# Nanobody swaps against a zinc-binding dehydrogenase

The target is a zinc-binding dehydrogenase from Klebsiella pneumoniae.

Target sequence: LVAHKPRTLGNASTAALPLTAITAWELLFHRLGVEEGGNAGDTLLIVGAAGGVGSILTQLASKLTAMTVIGTASRPESQQWVREAGAHHVIDHSKPLADELARIGITSVTHVASLTNT

Starting nanobody, numbered sequentially rather than by an antibody scheme: QVQLVESGGGLVQPGGSLRLSCVDSRSISSTGLSNWYRQAPGKERELVAALLGNVLAFYADSVKGRFTISRDNAKNTVYLQMRDLKPEDTAVYYCNLIDFRDPDDSPWGQGTQVTVSS

Computed backbone of the complex, before any changes:
């Protein structure tokens, strides 16, 4: 049994949901090679985590893996959205990412998904 | 070749409830997207609800809070629980199941009519 709160991604992302869902799933489990329920000790950085693919990817990684999930967004409302999607940390991609990772005490990232300017 | 059979539709008064079922003739893994669409006369088919894997549910704004999508993997059945039905929910409801291992084989069922009238 899996119980989940309903979530709305906005009207535009609902219309494109099948494509964005397939893209996020393929990126996480195929391209990045992450294992469902696995990857404890690994860290995933999602650049552009507030977008359609990014928010689904954040939720999948948070719910289906043991990774630490870091999402990026540049505006406060988007940063809050990324936290609600399940990111363990949120950093600001309008600033140098190395500085932002240092600010939150992260010394290494094992997986990266870059979703901006894709 | 996948055979999808929707059921559970009918005539109901406003405020009533129905539960739609979609049975897949083949076993579908939890690695996919289960969709419910609806099509009212003279309108385009629209996505109403989706369940990614067995963990993330998505809803159109028009049904958020009233509809719940779920899946019973043991029965290869996807459900759409509809509550507080309104005349504007009147439509033929279709399920569409996408298996991420073979996304091109995503057939449609015949649909089940839901009619909400005072």

All structures and binding outcomes here are computed predictions, and none has been measured.

## CDR1 and CDR2 against the target helices

What happens when the binder takes L to W at position 33 and N to L at position 54?

Result: The design is less likely to bind, by the model, and is dropped. Binder L33 rests on target P18 and A21, while binder N54 has no stable contact. The variant cannot be placed reliably; tryptophan may be too bulky here.

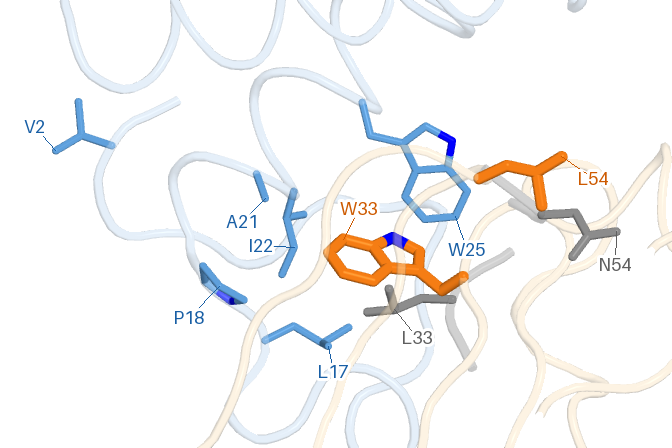
L to W at position 33 and N to L at position 54 near target P18 and A21, with old side chains gray, new ones orange and target residues blue. In every panel, a dashed line is a polar contact in that particular model; only those that persist from model to model count as bonds in the text.

What about L to I at position 52 and G to A at position 53?

Result: The modelled interface improves, and this becomes the parent sequence for further swaps. Binder I52 keeps target A21 but loses W25 and L60, while binder A53 grazes target L60 and L64. The binder shifts, its V55 gaining target K63 and its F58 losing target I56. These mixed changes do not clearly explain the gain.

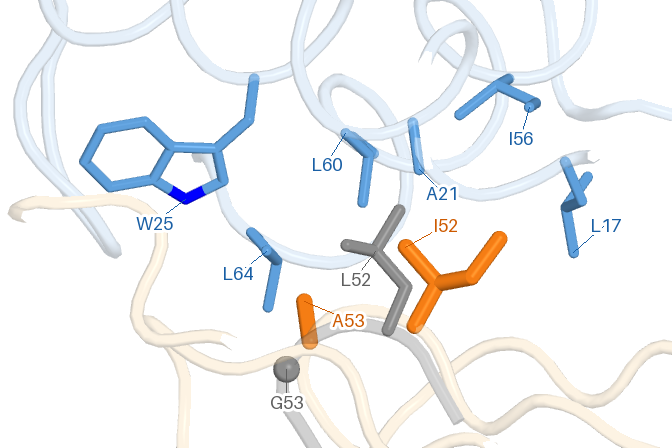
L to I at position 52 and G to A at position 53, near target A21, W25 and L60.

## The surface around target P18, A21 and I22

How does CDR3 respond to F to V at position 100 and P to L at position 103?

Result: Binding is predicted to be much weaker, so the parent sequence stays. Binder F100 covers target A21, I22 and W25, and binder P103 meets target I22. No dependable placement emerges for the variant, perhaps because valine offers less nonpolar surface than the ring.

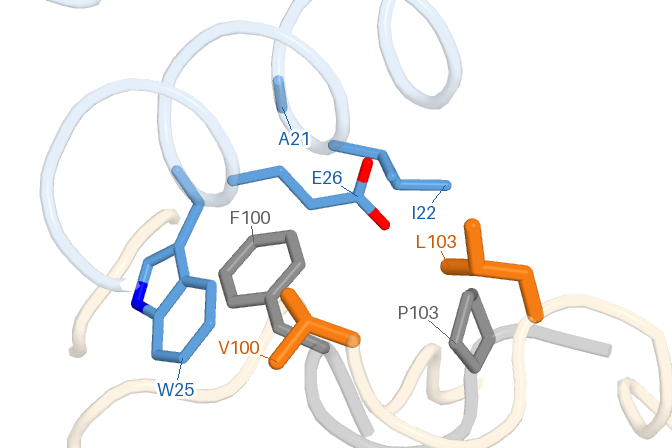
F to V at position 100 and P to L at position 103, overlaid on the earlier pose near target I22 and W25.

What follows from L to I at position 33 and N to V at position 35?

Result: The design is predicted to bind more tightly and becomes the parent sequence. Binder L33 touches only target P18 at this stage, whereas isoleucine also reaches A21. Its branching may fit better, though binder V35, without a lasting contact, could contribute indirectly.

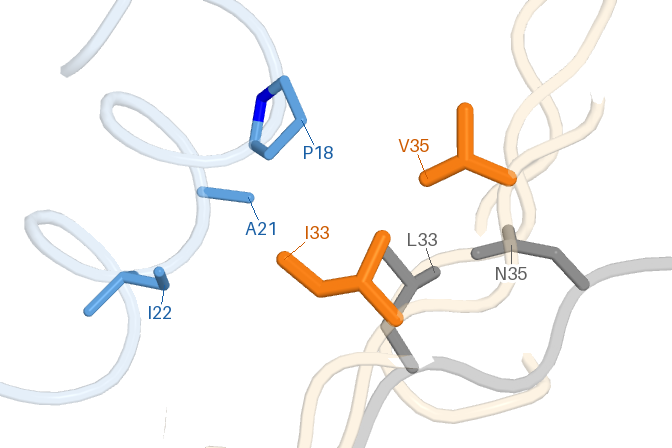
L to I at position 33 and N to V at position 35, near target P18, A21 and I22.

What do I to Y at position 52 and I to Q at position 98 do?

Result: The modelled interface deteriorates sharply, and neither swap is kept. Binder I52 sits on target A21, and binder I98 brushes target P18 and I22. The variant's position is uncertain, but added bulk and polarity probably suit this nonpolar patch poorly.

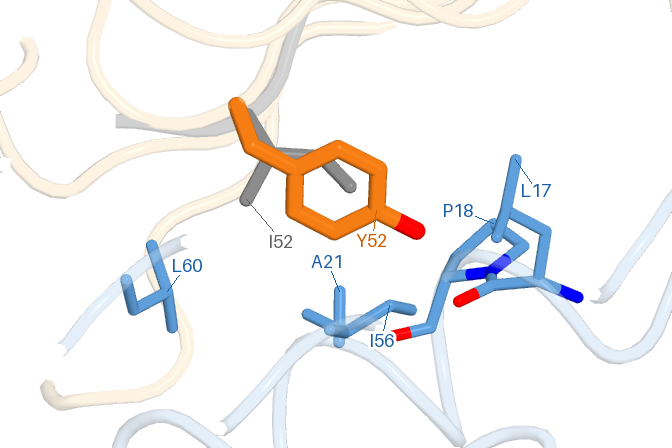
I to Y at position 52, overlaid on the earlier pose near target L17, A21 and I56.

## CDR2 beside target Q59 to L64

How does the binder fare with L to P at position 56 and Y to D at position 59?

Result: It is far less likely to bind, by the model, and the parent sequence stands. Binder L56 lies against target Q59, L60 and K63, while binder Y59 has no consistent partner. The variant has no trustworthy pose; proline could remove packing or distort the loop.

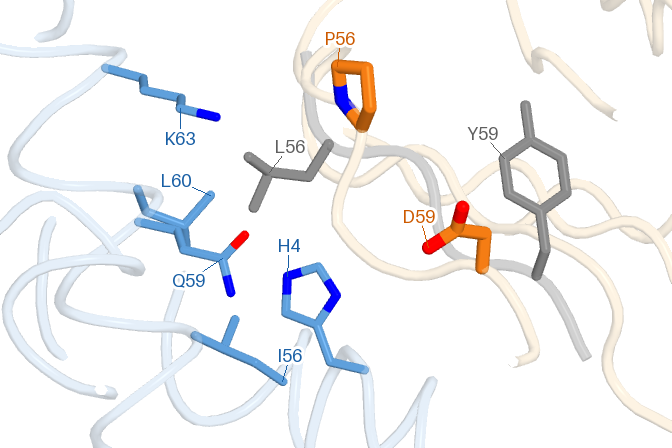
L to P at position 56 and Y to D at position 59, near target Q59, L60 and K63.

And with V to Y at position 55 and L to T at position 56?

Result: The pair is computed to be strongly unfavorable and is discarded. Binder Y55 keeps valine's contacts with target K63 and L64, and binder F100 gains target A21. Binder T56 hydrogen bonds to target Q59 but gives up L60 and K63, suggesting that the polar bond cannot replace leucine's packing.

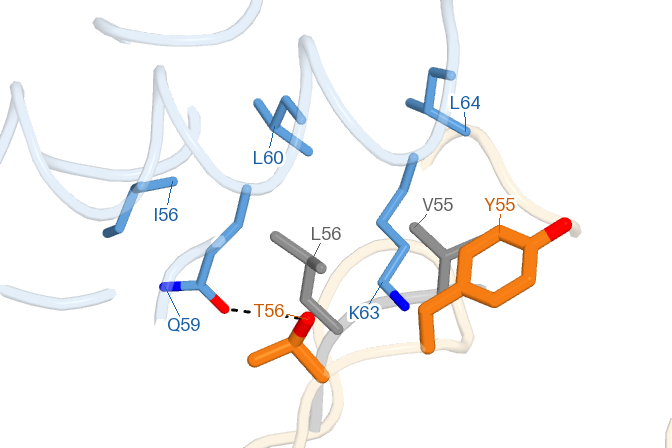
V to Y at position 55 and L to T at position 56, near target Q59, K63 and L64.

## CDR1 and the interface edges

What comes of S to G at position 30 and T to R at position 31?

Result: The modelled interaction gets stronger, and both swaps enter the parent sequence. Binder T31 leans on target W25, whereas the longer, positive arginine forms a salt bridge with target E36. That pairing plausibly helps, although binder G30, now skimming target W25, may share the credit.

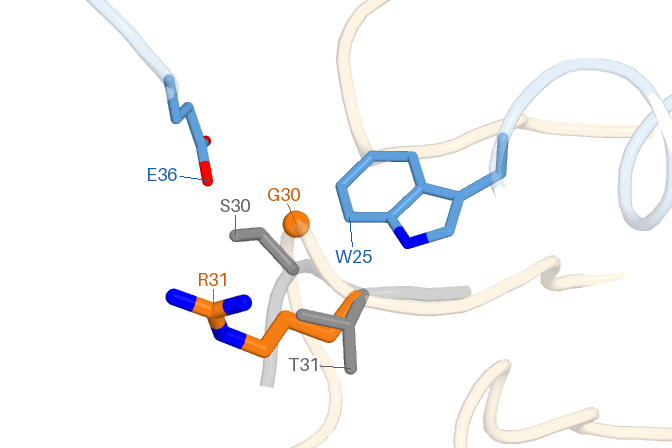
S to G at position 30 and T to R at position 31, near target W25 and E36.

What if I to L at position 33 accompanies P to L at position 103?

Result: Predicted binding is weaker, so the parent sequence is retained. Binder L33 still meets target P18 and A21, and binder L103 settles against target I22. Binder I52 gains target I56, while binder I98 trades target P18 for I22. The contacts offer no clear reason for the decline.

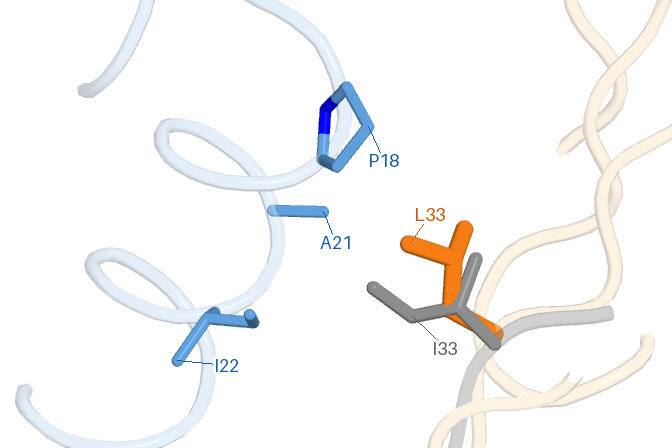
I to L at position 33, beside target P18, A21 and I22.

What is the effect of Y to T at position 59 and D to N at position 105?

Result: Predicted binding is about the same, and the swaps are not adopted. Binder Y59 grazes target L9, while T59 hydrogen bonds to it backbone to backbone, with no evident benefit. Binder position 105 has no stable contact either way.

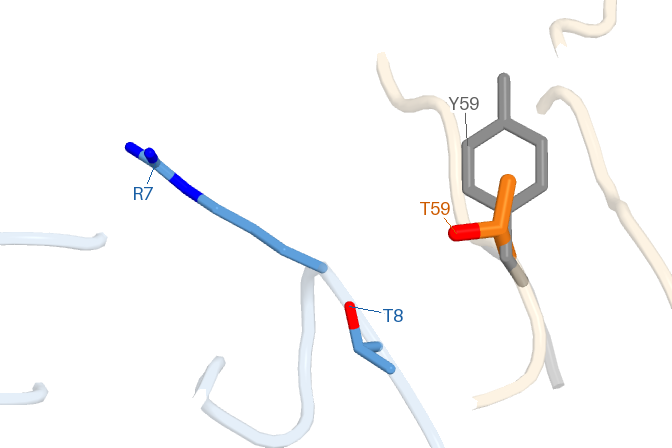
Y to T at position 59, near target R7 and T8.

How do R to K at position 31 and V to Y at position 55 play out?

Result: The modelled interaction gets weaker, and the design is set aside. Binder K31 preserves the salt bridge to target E36 and adds W25. However, the pose moves, binder Y55 lacks valine's contact with target L64, and binder L56 loses target K63. The cost may lie in CDR2.

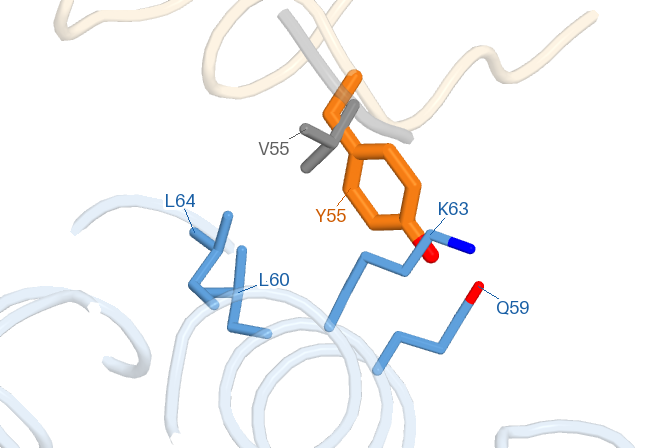
V to Y at position 55, near target K63 and L64.

What about D to T at position 99 and D to N at position 105?

Result: The design is about as likely to bind, by the model, and the parent sequence remains. Neither position engages the target steadily before or after, so these charges seem dispensable. As the pose adjusts, binder R31 gains target L64 and binder I98 leaves target P18.

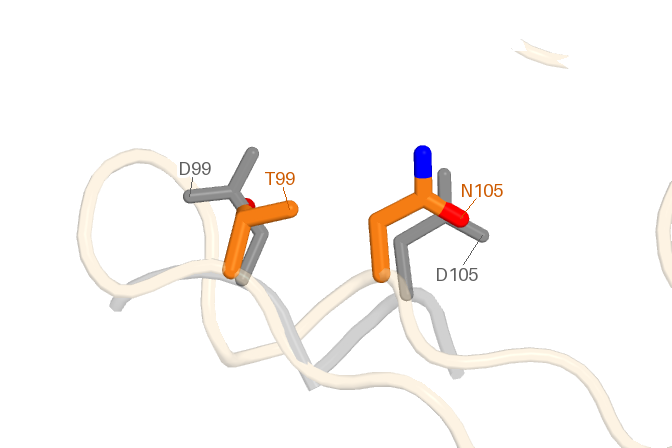
D to T at position 99 and D to N at position 105, with no target residue close enough to draw.

## Binder position 58 and target L17

What happens with F to V at position 58 and F to L at position 100?

Result: The design is predicted to bind far more weakly and is dropped. Binder V58 holds target L17 but loses I56, while binder L100 retains target I22 and W25. In the altered pose, binder I33 loses target P18, and binder L56 loses target L60 and K63. One or both rings may help seat the binder.

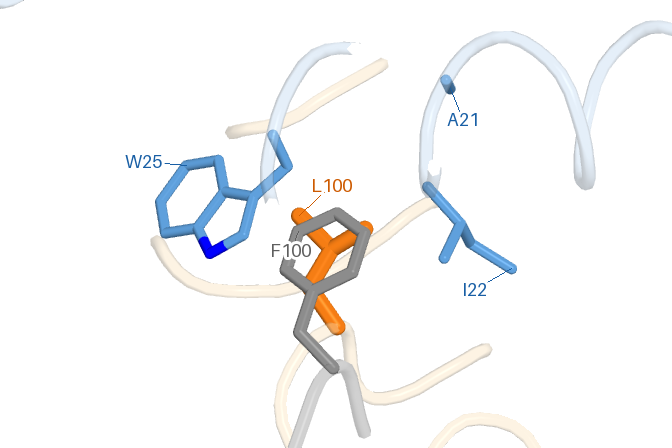
F to L at position 100, near target A21, I22 and W25.

How does I to Y at position 52 combine with F to Y at position 58?

Result: The combination is computed to be highly unfavorable and is not kept. Binder I52 contacts target L17 and A21, and binder F58 contacts target L17 and I56. As in the earlier design with binder Y52, no reliable pose emerges, which suggests crowding there.

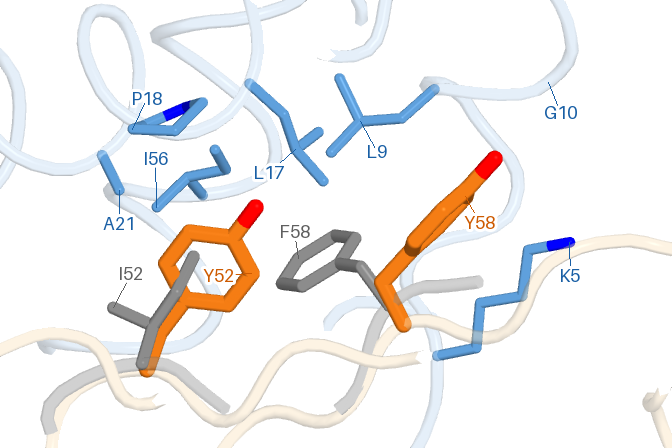
I to Y at position 52 and F to Y at position 58, near target L17, A21 and I56.

What follows from F to I at position 58 and P to A at position 103?

Result: The modelled interface deteriorates, leaving the parent sequence in place. Binder I58 reaches target L17 but not I56, and binder A103, like proline, only brushes target I22. The binder again shifts, and its L56 loses target L60 and K63, consistent with a need for a ring at position 58.

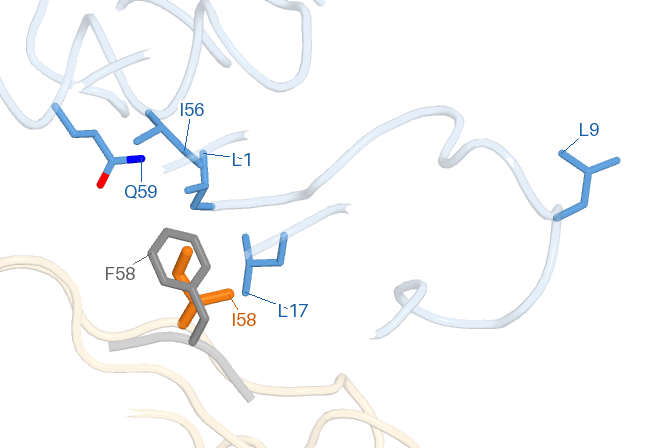
F to I at position 58, near target L9, L17 and I56.

And from F to Y at position 58 and P to H at position 103?

Result: The modelled interaction is essentially unchanged, and the parent sequence stays. Binder Y58 keeps target L17 and exchanges I56 for L9, while binder H103 hydrogen bonds to target E26. Tyrosine appears tolerated, though the swaps could offset each other.

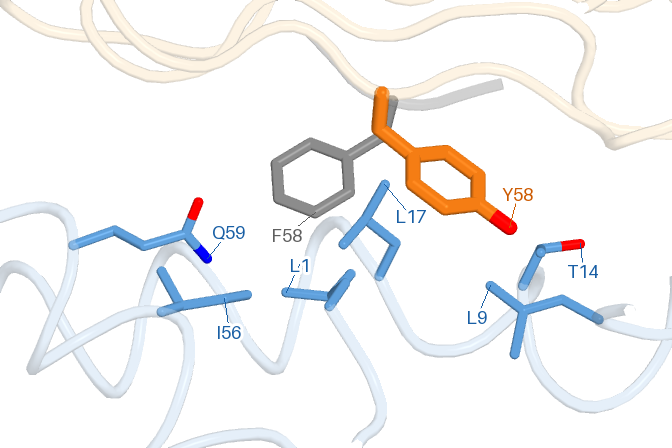
F to Y at position 58, beside target L9, L17 and I56.

## Between target A21, W25 and L64

What do I to R at position 33 and V to L at position 55 bring?

Result: By the model, binding is much less likely, and both swaps are rejected. Binder I33 fits against target P18 and A21, and binder V55 against target K63 and L64. The variant cannot be positioned with confidence, but a long, charged arginine probably mismatches that nonpolar site.

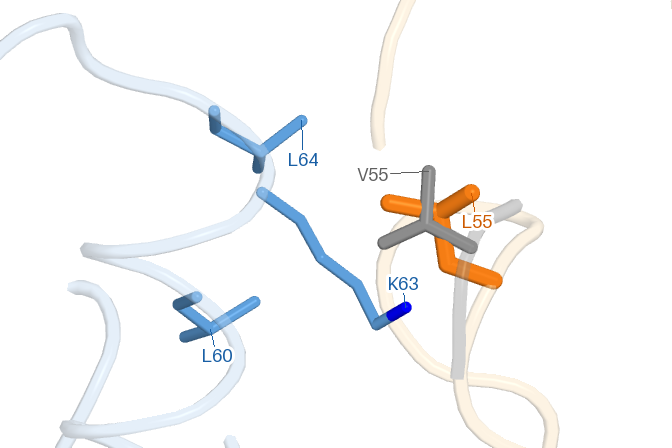
V to L at position 55, near target L60, K63 and L64.

How does the binder take G to M at position 30 and L to N at position 56?

Result: The modelled interaction gets much weaker, so neither is carried forward. Binder M30 reaches target L64, while binder N56 hydrogen bonds to target Q59 but loses L60 and K63. With the pose displaced, binder F100 gains target A21, but binder A53 and V55 lose target W25 and L64, respectively. As with threonine, lost leucine packing is a likely cause.

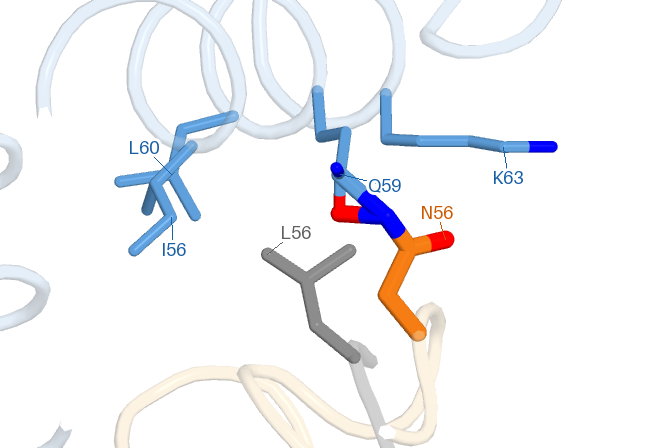
L to N at position 56, near target Q59, L60 and K63.

What comes of A to F at position 53 and P to Y at position 103?

Result: The swaps are computed to be very unfavorable and are discarded. Binder F53 extends beyond target W25 to A21 and L60, while binder Y103 finds no stable partner. The binder moves: its I33 loses target A21, and its Y37 replaces its L47 on target T14. The larger side chain at 53 may push neighbors out of place.

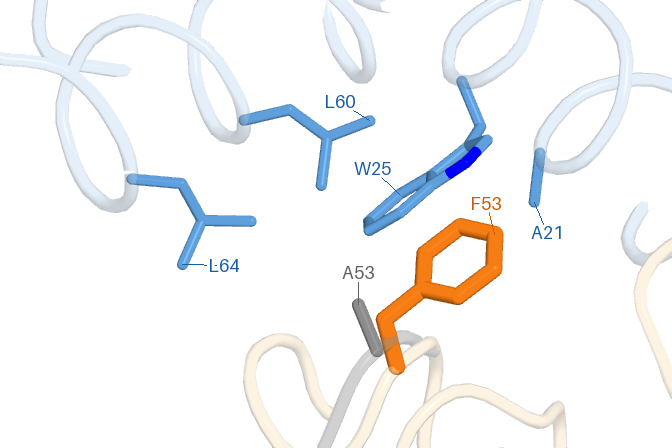
A to F at position 53, near target A21, W25 and L60.

## The whole interface

The best design carries S to G at position 30, T to R at position 31, L to I at position 33, N to V at position 35, L to I at position 52 and G to A at position 53. It is predicted to bind far more tightly than the starting nanobody, with moderate confidence in the modelled interface.

Final sequence: QVQLVESGGGLVQPGGSLRLSCVDSRSISGRGISVWYRQAPGKERELVAALIANVLAFYADSVKGRFTISRDNAKNTVYLQMRDLKPEDTAVYYCNLIDFRDPDDSPWGQGTQVTVSS

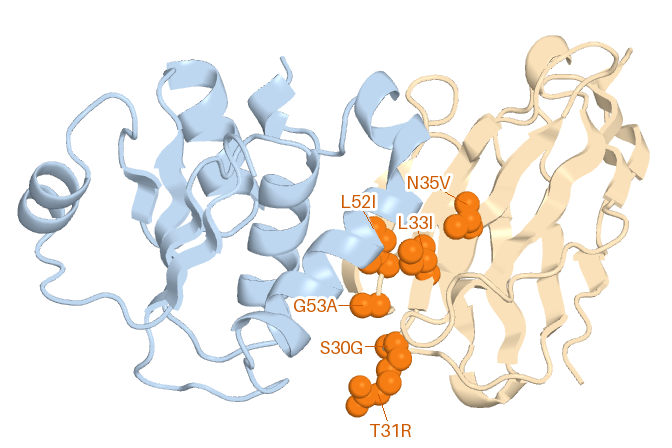
The final complex, with the target pale blue, the binder pale orange and side chains that differ from the start as orange spheres.

The predictions favor closely fitted nonpolar side chains across the target helices. Binder I33 and I52 cover target L17, P18 and A21, supported by binder L47 on target T14 and L17 and binder I98 on target P18. The small binder A53 meets target W25, while binder V55 and L56 lie along target Q59, L60, K63 and L64.

They also favor aromatic rings at binder position 58, against target L17, and position 100, against target I22 and W25, plus a positive side chain at binder position 31 that reaches target E36. Because the swaps come in pairs, each preference is an inference.

The modelled outcomes argue against large rings at binder positions 33, 52, 53 and 55, charge at 33, proline or short polar side chains at 56, and smaller aliphatic side chains at 58 or 100. In these predictions, a new hydrogen bond does not make up for lost nonpolar packing.